The surface that the binder covers on MobC, a bacterial plasmid mobilization relaxosome protein, is helical. It combines a hydrophobic patch of leucines and a tryptophan with polar stretches rich in arginine, glutamine and asparagine.

Target sequence: MSNVKPANERQVKRINFRLDQTEYTKLKLSAETYGLTVSNYAKKLALNSKLQQPYFDHTATKELLLELSRQGTNLNQVARQLNQQPEMPQTAQLLAALQATREEYRKLWQQLQK

Starting antibody Fv: VH: QVQLQESGPGLVKPSETLSLTCTVSGFSVSGYFWHWVRQAPGKGLEWLGVIYFSGTTEYNTPFTSRLTISVDTSKNQFSLKLSSVTAADTAVYYCARENFPLFDHWGQGTLVTVSS VL: EIVLTQSPDFQSVTPKEKVTITCRASQSYVLIIHWYQQKPDQSPKLLIKHDNILESGIPSRFSGSGSGTDFTLTINSLEAEDAATYYCQQLHGAHFTFGQGTKLEIK

This is the structural model for those sequences.
Amino acid sequence: MSNVKPANERQVKRINFRLDQTEYTKLKLSAETYGLTVSNYAKKLALNSKLQQPYFDHTATKELLLELSRQGTNLNQVARQLNQQPEMPQTAQLLAALQATREEYRKLWQQLQK
Amino acid sequence: QVQLQESGPGLVKPSETLSLTCTVSGFSVSGYFWHWVRQAPGKGLEWLGVIYFSGTTEYNTPFTSRLTISVDTSKNQFSLKLSSVTAADTAVYYCARENFPLFDHWGQGTLVTVSS
Amino acid sequence: EIVLTQSPDFQSVTPKEKVTITCRASQSYVLIIHWYQQKPDQSPKLLIKHDNILESGIPSRFSGSGSGTDFTLTINSLEAEDAATYYCQQLHGAHFTFGQGTKLEIK
Repeated sequence: MSNVKPANERQVKRINFRLDQTEYTKLKLSAETYGLTVSNYAKKLALNSKLQQPYFDHTATKELLLELSRQGTNLNQVARQLNQQPEMPQTAQLLAALQATREEYRKLWQQLQK
Repeated sequence: QVQLQESGPGLVKPSETLSLTCTVSGFSVSGYFWHWVRQAPGKGLEWLGVIYFSGTTEYNTPFTSRLTISVDTSKNQFSLKLSSVTAADTAVYYCARENFPLFDHWGQGTLVTVSS
Repeated sequence: EIVLTQSPDFQSVTPKEKVTITCRASQSYVLIIHWYQQKPDQSPKLLIKHDNILESGIPSRFSGSGSGTDFTLTINSLEAEDAATYYCQQLHGAHFTFGQGTKLEIK
């Protein structure tokens, strides 16, 4: 039986870069620590590494920001209802937790935009 | 029903401190993020800053050295102080409530004129 | 810092015409735009939120659209009461920014 991978899983693309001797020695020693070839180690690092990029592309980021806006609006409405019922038990604790959540949403907004 | 009302002196001399208070009724000042926005005569809206639940503030960059926003929960109020004013600070000043990430309630606005 | 530039600054319009106002961001960050209407001597009023969602009580002749750096507010059949100044607004990081405004007057 053939072990041919589907076209989208074949390794037909190459990336080349040059290293000085010090860079190559470091990369080779690191790859040997993990039992990998230099090529496989570099590939795994690049595919699993972060270069200070956002978690998501622009489309996914937009959808997350829109969802945060919708949830923020919902939280504001809950806060409004709780403030209209100050005699309900635990209203103060619920409002504090809600307000802390709304402030964390602002921090997440900032992170999603970098 | 939520209502926002700006109050303070309508006339301030150059180099002095502009001081305004927004009185919030129908809702606790602790329940939302509160903003100041201004509008010079014949000009557009300019965001000044916000105060969060924690008391932390964020100010628009040109105002970082001159602007202070504070909250007084016992009076259900938040306030603006803008120091070292000039004629360029003449504007209608609005307080506004944030419904993250937009402004869903605005005060009526109060005109502050900076003049000698 | 994101600068929102609206176009046009001013437009004299005929009732029942279709009017389009644009809001362009200075950078291609991911943005969400909100629109406000300000009638003479009044406070601003939220009109459209989250690019294209009408606020409760806003007539269906108003609509919003756009993506990337280019956003539009459309009034499909202008009425006399729509004479106002319109502002776009966004939040990026911790800072809120308004466009400079578009004033509509009725001929």

Numbering runs sequentially along each chain and follows no antibody scheme. Binder residues carry the prefix VH or VL, and residues without a prefix belong to the target. Every structure and binding outcome here comes from computational prediction, not measurement. Each candidate is built on the running best, initially the starting design, and compared with it.

## Candidate 1: VH E98→M

With VH E98→M, predicted binding suffers. The original glutamate, in CDR-H3, forms a salt bridge with R106. Methionine has similar reach but no charge, so losing that pairing is a plausible cause, although the variant cannot be placed reliably on the target. The glutamate stays.

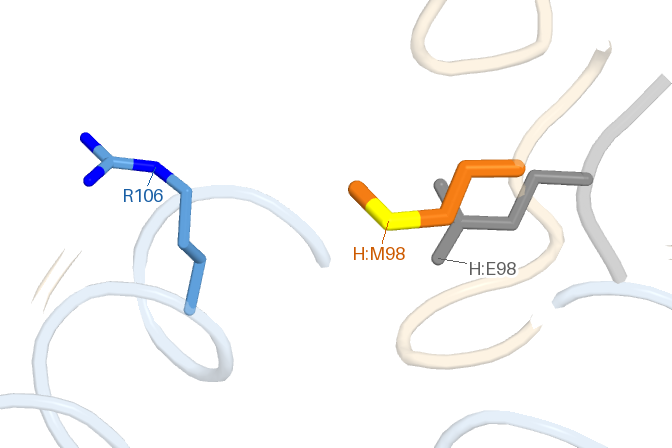
VH E98→M beside R106, with the old side chain in gray, the new one in orange and the target in blue. Only one of the repeated predictions is pictured each time, with dashes for its possible hydrogen bonds; the text goes by what most predictions agree on, which may be fewer bonds.

## Candidate 2: VL H50→W

Predicted affinity following VL H50→W decreases relative to the running best. This CDR-L2 histidine rests against L66. Tryptophan might seem a good partner for leucine, but its larger ring may not fit here. The modelled complex is too uncertain to confirm this, and the mutation is dropped.

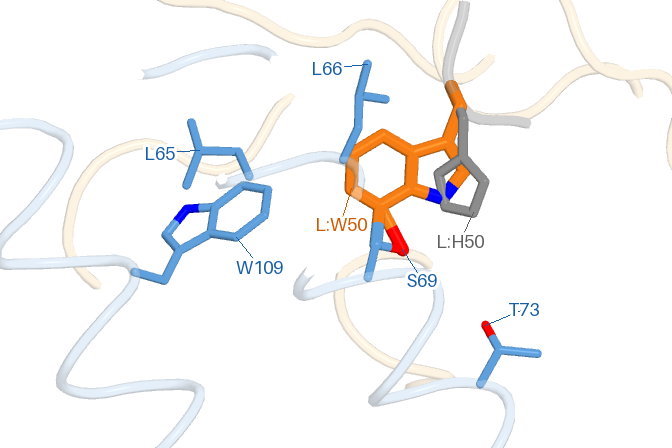
VL H50→W with L65, L66, S69, T73 and W109.

## Candidate 3: VL V30→W + VL F96→Q

The complex bearing VL V30→W + VL F96→Q is predicted to be looser than that of the running best. VL V30, in CDR-L1, nestles among H58, T61, K62 and L65, while its backbone hydrogen-bonds to Q113. VL F96, in CDR-L3, lies against R106. No dependable binding geometry emerges for the variant, so crowding at the first site and lost packing at the second both remain possible. Neither mutation is kept.

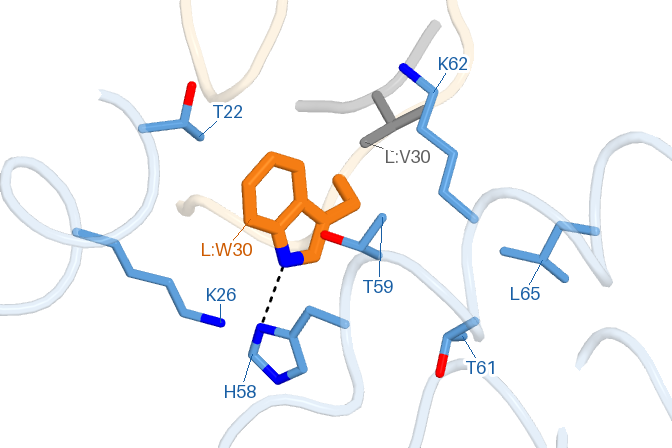
VL V30→W with target residues including H58, T61, K62 and L65.

## Candidate 4: VL L91→Y + VL A94→Y

Of the running best and the VL L91→Y + VL A94→Y variant, the better predicted binder is the variant, by a wide margin. Both positions lie in CDR-L3. VL Y91 gives up the leucine's contact with R106, but preserves its packing against W109 and its backbone hydrogen bonds to W109 and Q113, and adds a hydrogen bond to Q110. Where VL A94 only grazes Q110, VL Y94 lies against both Q110 and R106.

Tyrosine offers a broad ring and a polar tip, which probably suits this mixed surface. Contacts also shift elsewhere, with VL F96 leaving R106 and the VH Y32 backbone bonding to Q99. Neither mutation can be credited alone, and both enter the new running best.

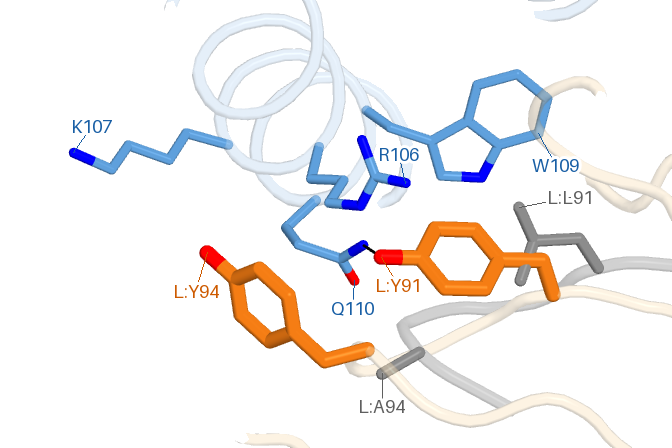
VL L91→Y + VL A94→Y with R106, K107, W109 and Q110.

## Candidate 5: VL H92→Y

With VL H92→Y, binding is expected to suffer. Either ring at this CDR-L3 position sits against Q113, but the neighboring VL Y91 loses its hydrogen bond to Q110 and its backbone bond to W109. The cost may therefore come from a disturbance of the loop. The running best stands.

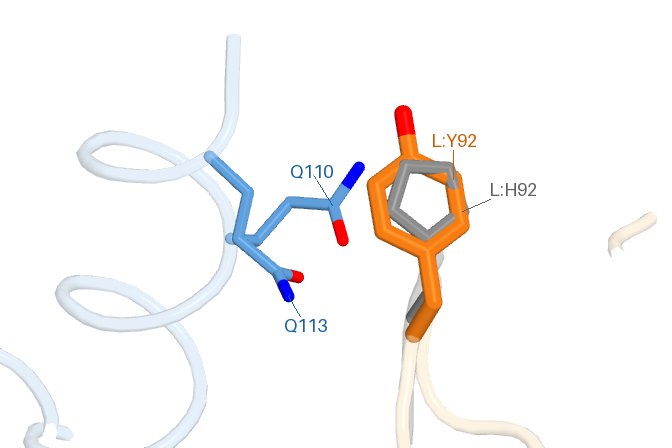
VL H92→Y with Q110 and Q113.

## Candidate 6: VH F33→D + VL H92→Y

Computed affinity following VH F33→D + VL H92→Y increases over the running best. In CDR-H1, VH F33 lies against Q99, R102, E103 and R106, a very polar setting for a phenyl ring. Aspartate instead forms salt bridges with R102 and R106 and hydrogen-bonds to Q99. VL Y92 touches Q113, as the histidine does.

Since VL H92→Y alone is unfavorable, the gain points to the aspartate, probably through its charge complementarity with the arginines. Both mutations are carried forward.

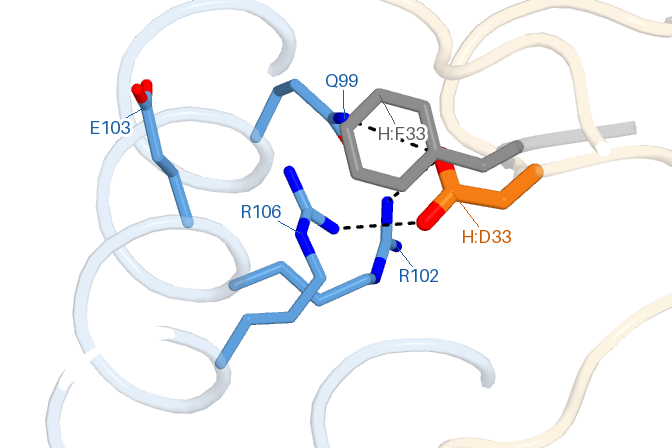
VH F33→D with Q99, R102, E103 and R106.

## Candidate 7: VL Y92→N + VL G93→R

The modelled complex with VL Y92→N + VL G93→R is likely far looser than that of the running best. Before the change, VL Y92 contacts Q113 and the VL G93 backbone hydrogen-bonds to Q110. Glycine permits backbone shapes that other residues resist, so replacing it may distort CDR-L3. The lost ring could also matter, and the variant's placement is too uncertain to tell. Both mutations are discarded.

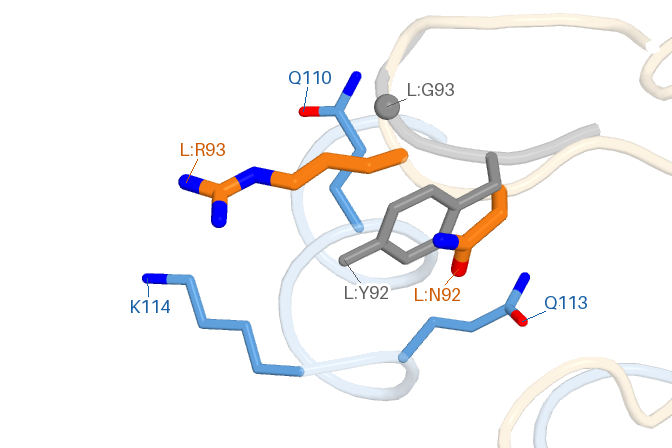
VL Y92→N + VL G93→R with Q110, Q113 and K114.

## Candidate 8: VH G31→S + VL I32→L

Between the running best and the VH G31→S + VL I32→L variant, neither is predicted to bind clearly better. In CDR-H1, serine trades glycine's backbone bond to R102 for one to N76, touches A79 and R80, and hydrogen-bonds to N83. Its neighbor VH Y32, however, loses contacts with N76, A79 and R80. In CDR-L1, leucine keeps L65 and exchanges L66 for K62 and W109. Gains and losses appear to cancel, and the pair is not adopted.

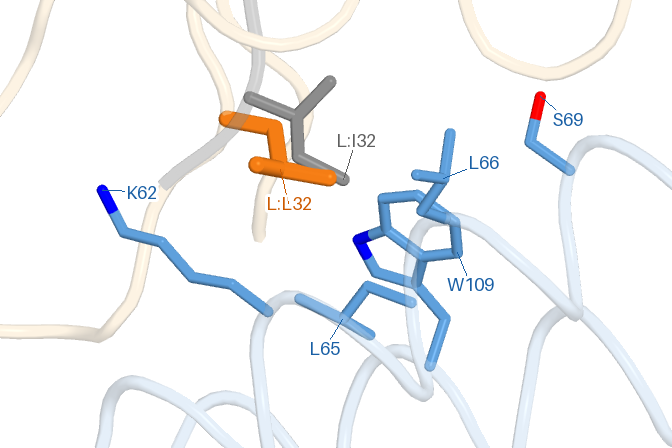
VL I32→L with K62, L65, L66, S69 and W109.

## Candidate 9: VH Y52→Q

With VH Y52→Q, predicted binding is essentially unaffected. Glutamine lies against R106 just as the CDR-H2 tyrosine does, which suggests that this contact does not require an aromatic ring. The running best keeps its tyrosine.

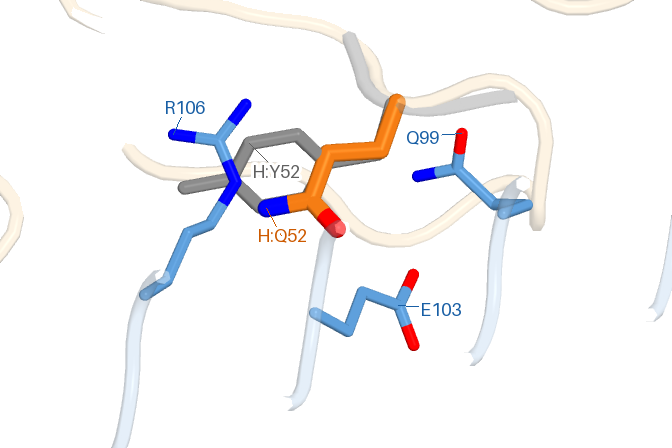
VH Y52→Q with Q99, E103 and R106.

## Candidate 10: VH Y52→T

Expected affinity following VH Y52→T falls far below that of the running best. The variant has no well-defined position on the target, but the comparison with glutamine is instructive. Tyrosine and glutamine both reach R106, whereas threonine is short and branches close to the backbone. Reach or shape may thus be what counts here, and tyrosine again stays.

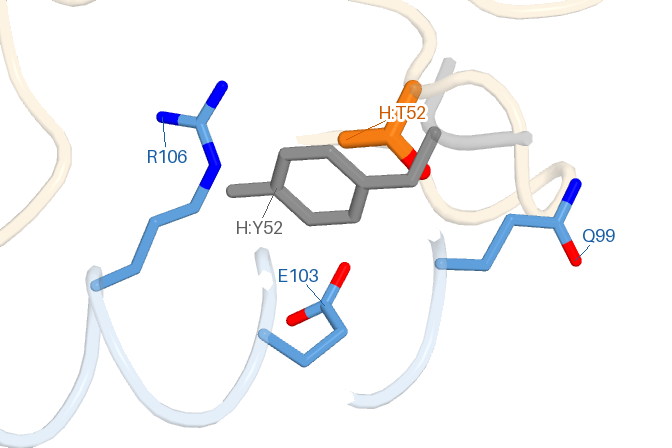
VH Y52→T with Q99, E103 and R106.

## Candidate 11: VH R97→Q + VL L31→S

The complex bearing VH R97→Q + VL L31→S is predicted to be much looser than that of the running best. In CDR-H3, VH R97 only brushes N76, while glutamine gains a hydrogen bond to R80. In CDR-L1, serine retains the backbone bond to K62 but loses leucine's packing against T61 and L65. Elsewhere, VH F53 leaves L95 and VH N99 loses its bond to the T73 backbone.

Reduced hydrophobic contact may be responsible, or the arginine may help shape its loop. The two effects cannot be separated, and neither mutation is kept.

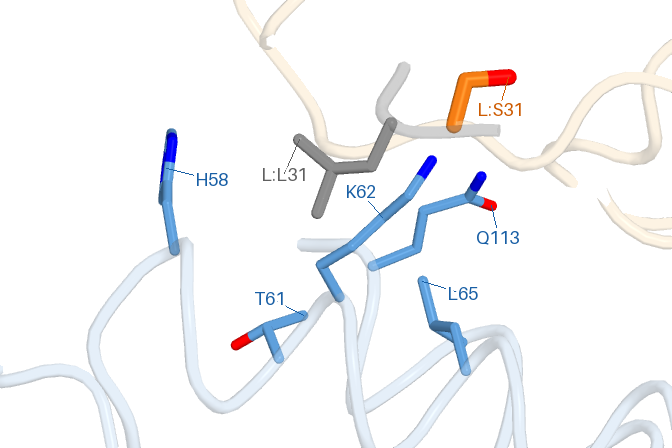
VL L31→S with H58, T61, K62, L65 and Q113.

## Candidate 12: VH P101→I

Of the running best and the VH P101→I variant, neither has a clear predicted advantage. The CDR-H3 proline touches S69 and W109. Isoleucine holds on to W109 while VH F100 picks up S69, and nearby hydrogen bonds rearrange. Another modest nonpolar side chain seems able to serve, but proline remains.

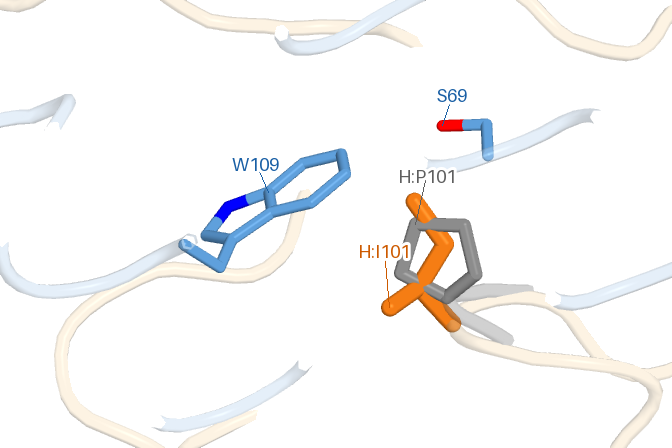
VH P101→I with S69 and W109.

## Candidate 13: VH F27→E

With VH F27→E, predicted binding improves. In the running best, this CDR-H1 phenylalanine has no consistent contact with the target, whereas glutamate settles against R80. A negative charge near arginine is plausibly favorable, although no salt bridge is modelled.

Elsewhere, VL H50 gains a hydrogen bond to S69 and VH N99 meets G72, while VH D33 loses its salt bridge with R102. The benefit may therefore be partly indirect. This candidate becomes the running best.

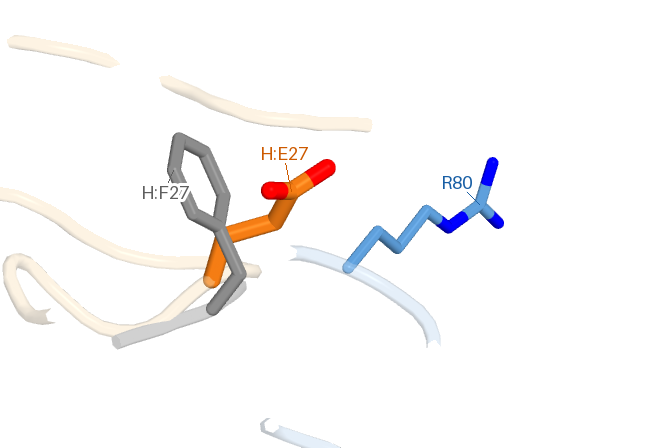
VH F27→E beside R80.

## Candidate 14: VH Y32→N + VL Y29→V

Predicted affinity following VH Y32→N + VL Y29→V decreases from that of the running best. VH Y32, in CDR-H1, lies along N76 and A79 and hydrogen-bonds to the R80 backbone. The smaller asparagine only skims R80, N83 and R102. At VL position 29, in CDR-L1, either residue makes just a glancing contact with Q113. The VH mutation is the likelier cause, though it is not tested alone. Both are dropped.

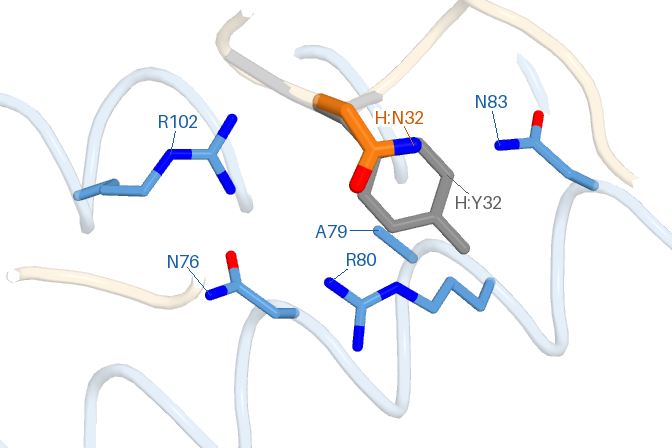
VH Y32→N with N76, A79, R80, N83 and R102.

## Candidate 15: VH S30→Y + VL H50→D

The modelled complex with VH S30→Y + VL H50→D is likely about as tight as that of the running best. In CDR-H1, tyrosine preserves serine's backbone bond to N83 and reaches L95. Aspartate preserves histidine's hydrogen bond to S69, with packing moving from S69 and R70 to L66. Meanwhile VH E98 loses its salt bridge with R106 and VH D33 its bond to Q99, which may offset any gain. The running best is unchanged.

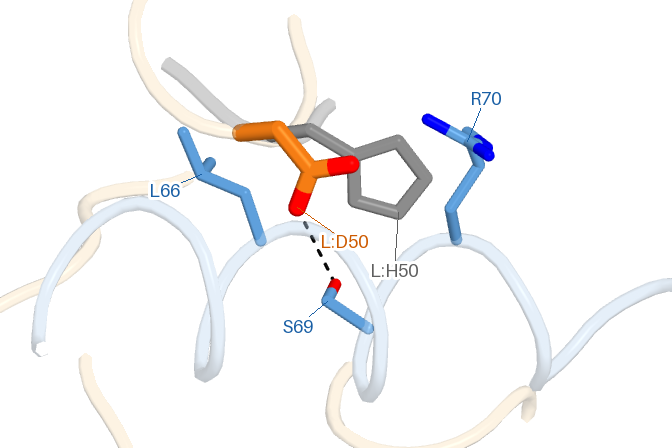
VL H50→D with L66, S69 and R70.

## Candidate 16: VH E27→R + VH N99→Y

Of the running best and the VH E27→R + VH N99→Y variant, the running best is by far the better predicted binder. VH R27 still touches R80, but now brings positive charges together. In CDR-H3, VH N99 fits against G72 and T73 and hydrogen-bonds to the side chain and backbone of T73. Tyrosine contacts T73 and N76 without those bonds. The salt bridge between VH E98 and R106 also disappears. Repulsion and lost polar contacts may both contribute, and the pair is rejected.

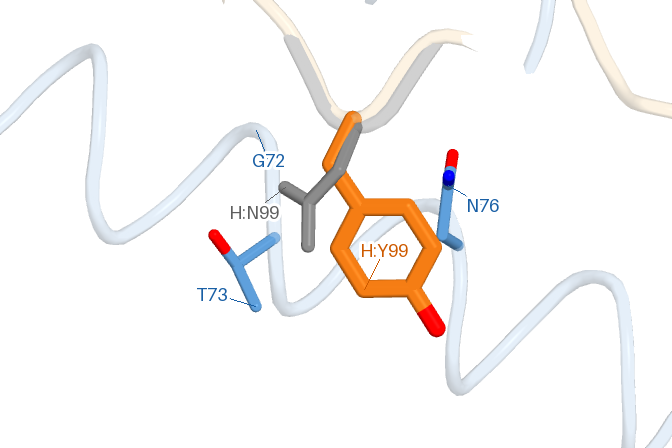
VH N99→Y with G72, T73 and N76.

## Candidate 17: VH G31→Y + VL Y91→I

With VH G31→Y + VL Y91→I, computed binding suffers greatly. VH G31 bonds to R102 through its backbone, while VL Y91 rests on W109 and hydrogen-bonds to Q110. A large ring may crowd the glycine site, and isoleucine lacks tyrosine's hydroxyl. Without a trustworthy structure for the variant, both explanations remain conjecture. Neither mutation is retained.

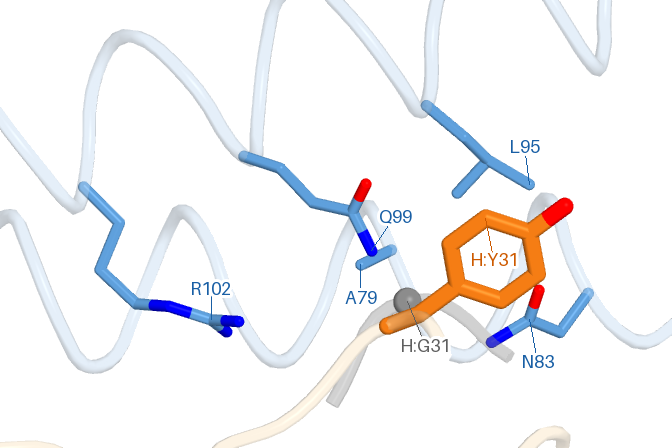
VH G31→Y with A79, N83, L95, Q99 and R102.

## Candidate 18: VH P101→F + VL Y94→T

Predicted affinity following VH P101→F + VL Y94→T drops sharply against the running best. VH P101 contacts S69 and W109, and VL Y94 covers R106 and Q110. Phenylalanine may be too bulky where proline and isoleucine fit, and threonine may be too short to replace the tyrosine. How this variant sits on the target is unresolved, and the running best stands.

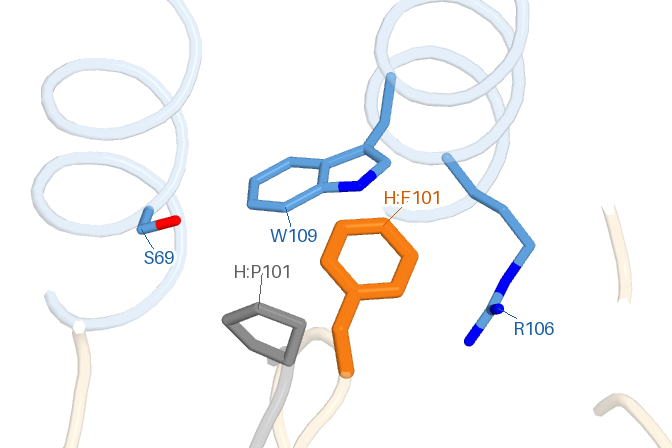
VH P101→F with S69, R106 and W109.

## What the target wants from a binder

The best design overall is candidate 13, which is predicted to bind far better than the start. It carries VH F27→E + VH F33→D + VL L91→Y + VL H92→Y + VL A94→Y.

Final sequence: VH: QVQLQESGPGLVKPSETLSLTCTVSGESVSGYDWHWVRQAPGKGLEWLGVIYFSGTTEYNTPFTSRLTISVDTSKNQFSLKLSSVTAADTAVYYCARENFPLFDHWGQGTLVTVSS VL: EIVLTQSPDFQSVTPKEKVTITCRASQSYVLIIHWYQQKPDQSPKLLIKHDNILESGIPSRFSGSGSGTDFTLTINSLEAEDAATYYCQQYYGYHFTFGQGTKLEIK

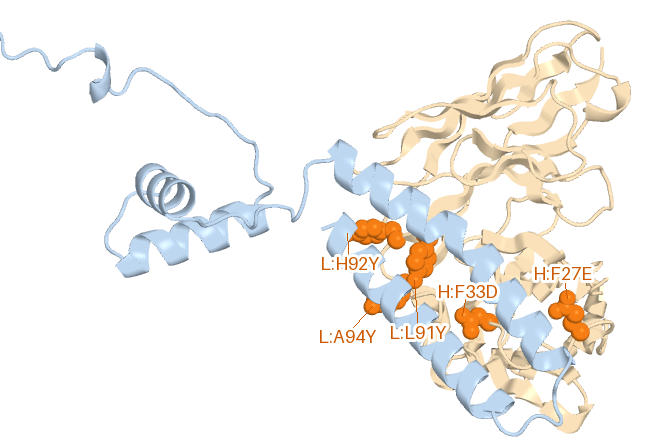
The whole final complex, with the target in pale blue, the binder in pale orange and the side chains that differ from the start as orange spheres.

The predictions favor acidic side chains facing the target's arginines: VH D33 and VH E98 pair with R106, and VH E27 lies against R80. They also favor tyrosines at VL 91 and VL 94, introduced together, across R106, W109 and Q110. VL Y92 accompanies a favorable mutation but shows no benefit of its own.

Nonpolar side chains cover the hydrophobic patch, with VL V30 and VL I32 around L65, and VH F100 and VH P101 on W109. Along the stretch from G72 to R80, VH N99 supplies a small hydrogen-bonding amide and VH Y32 a ring with a polar tip. There is some latitude at VH 52, where glutamine can stand in for tyrosine, and at VH 101, which accepts isoleucine.

The single mutations argue against removing the charge at VH 98, placing a short branched residue at VH 52, or putting tryptophan at VL 50. With less certainty, the paired mutations warn against a positive charge at VH 27, against large side chains at VH 31, VH 99, VH 101, VL 30 and VL 93, and against shrinking VH Y32, VL L31 or the CDR-L3 tyrosines.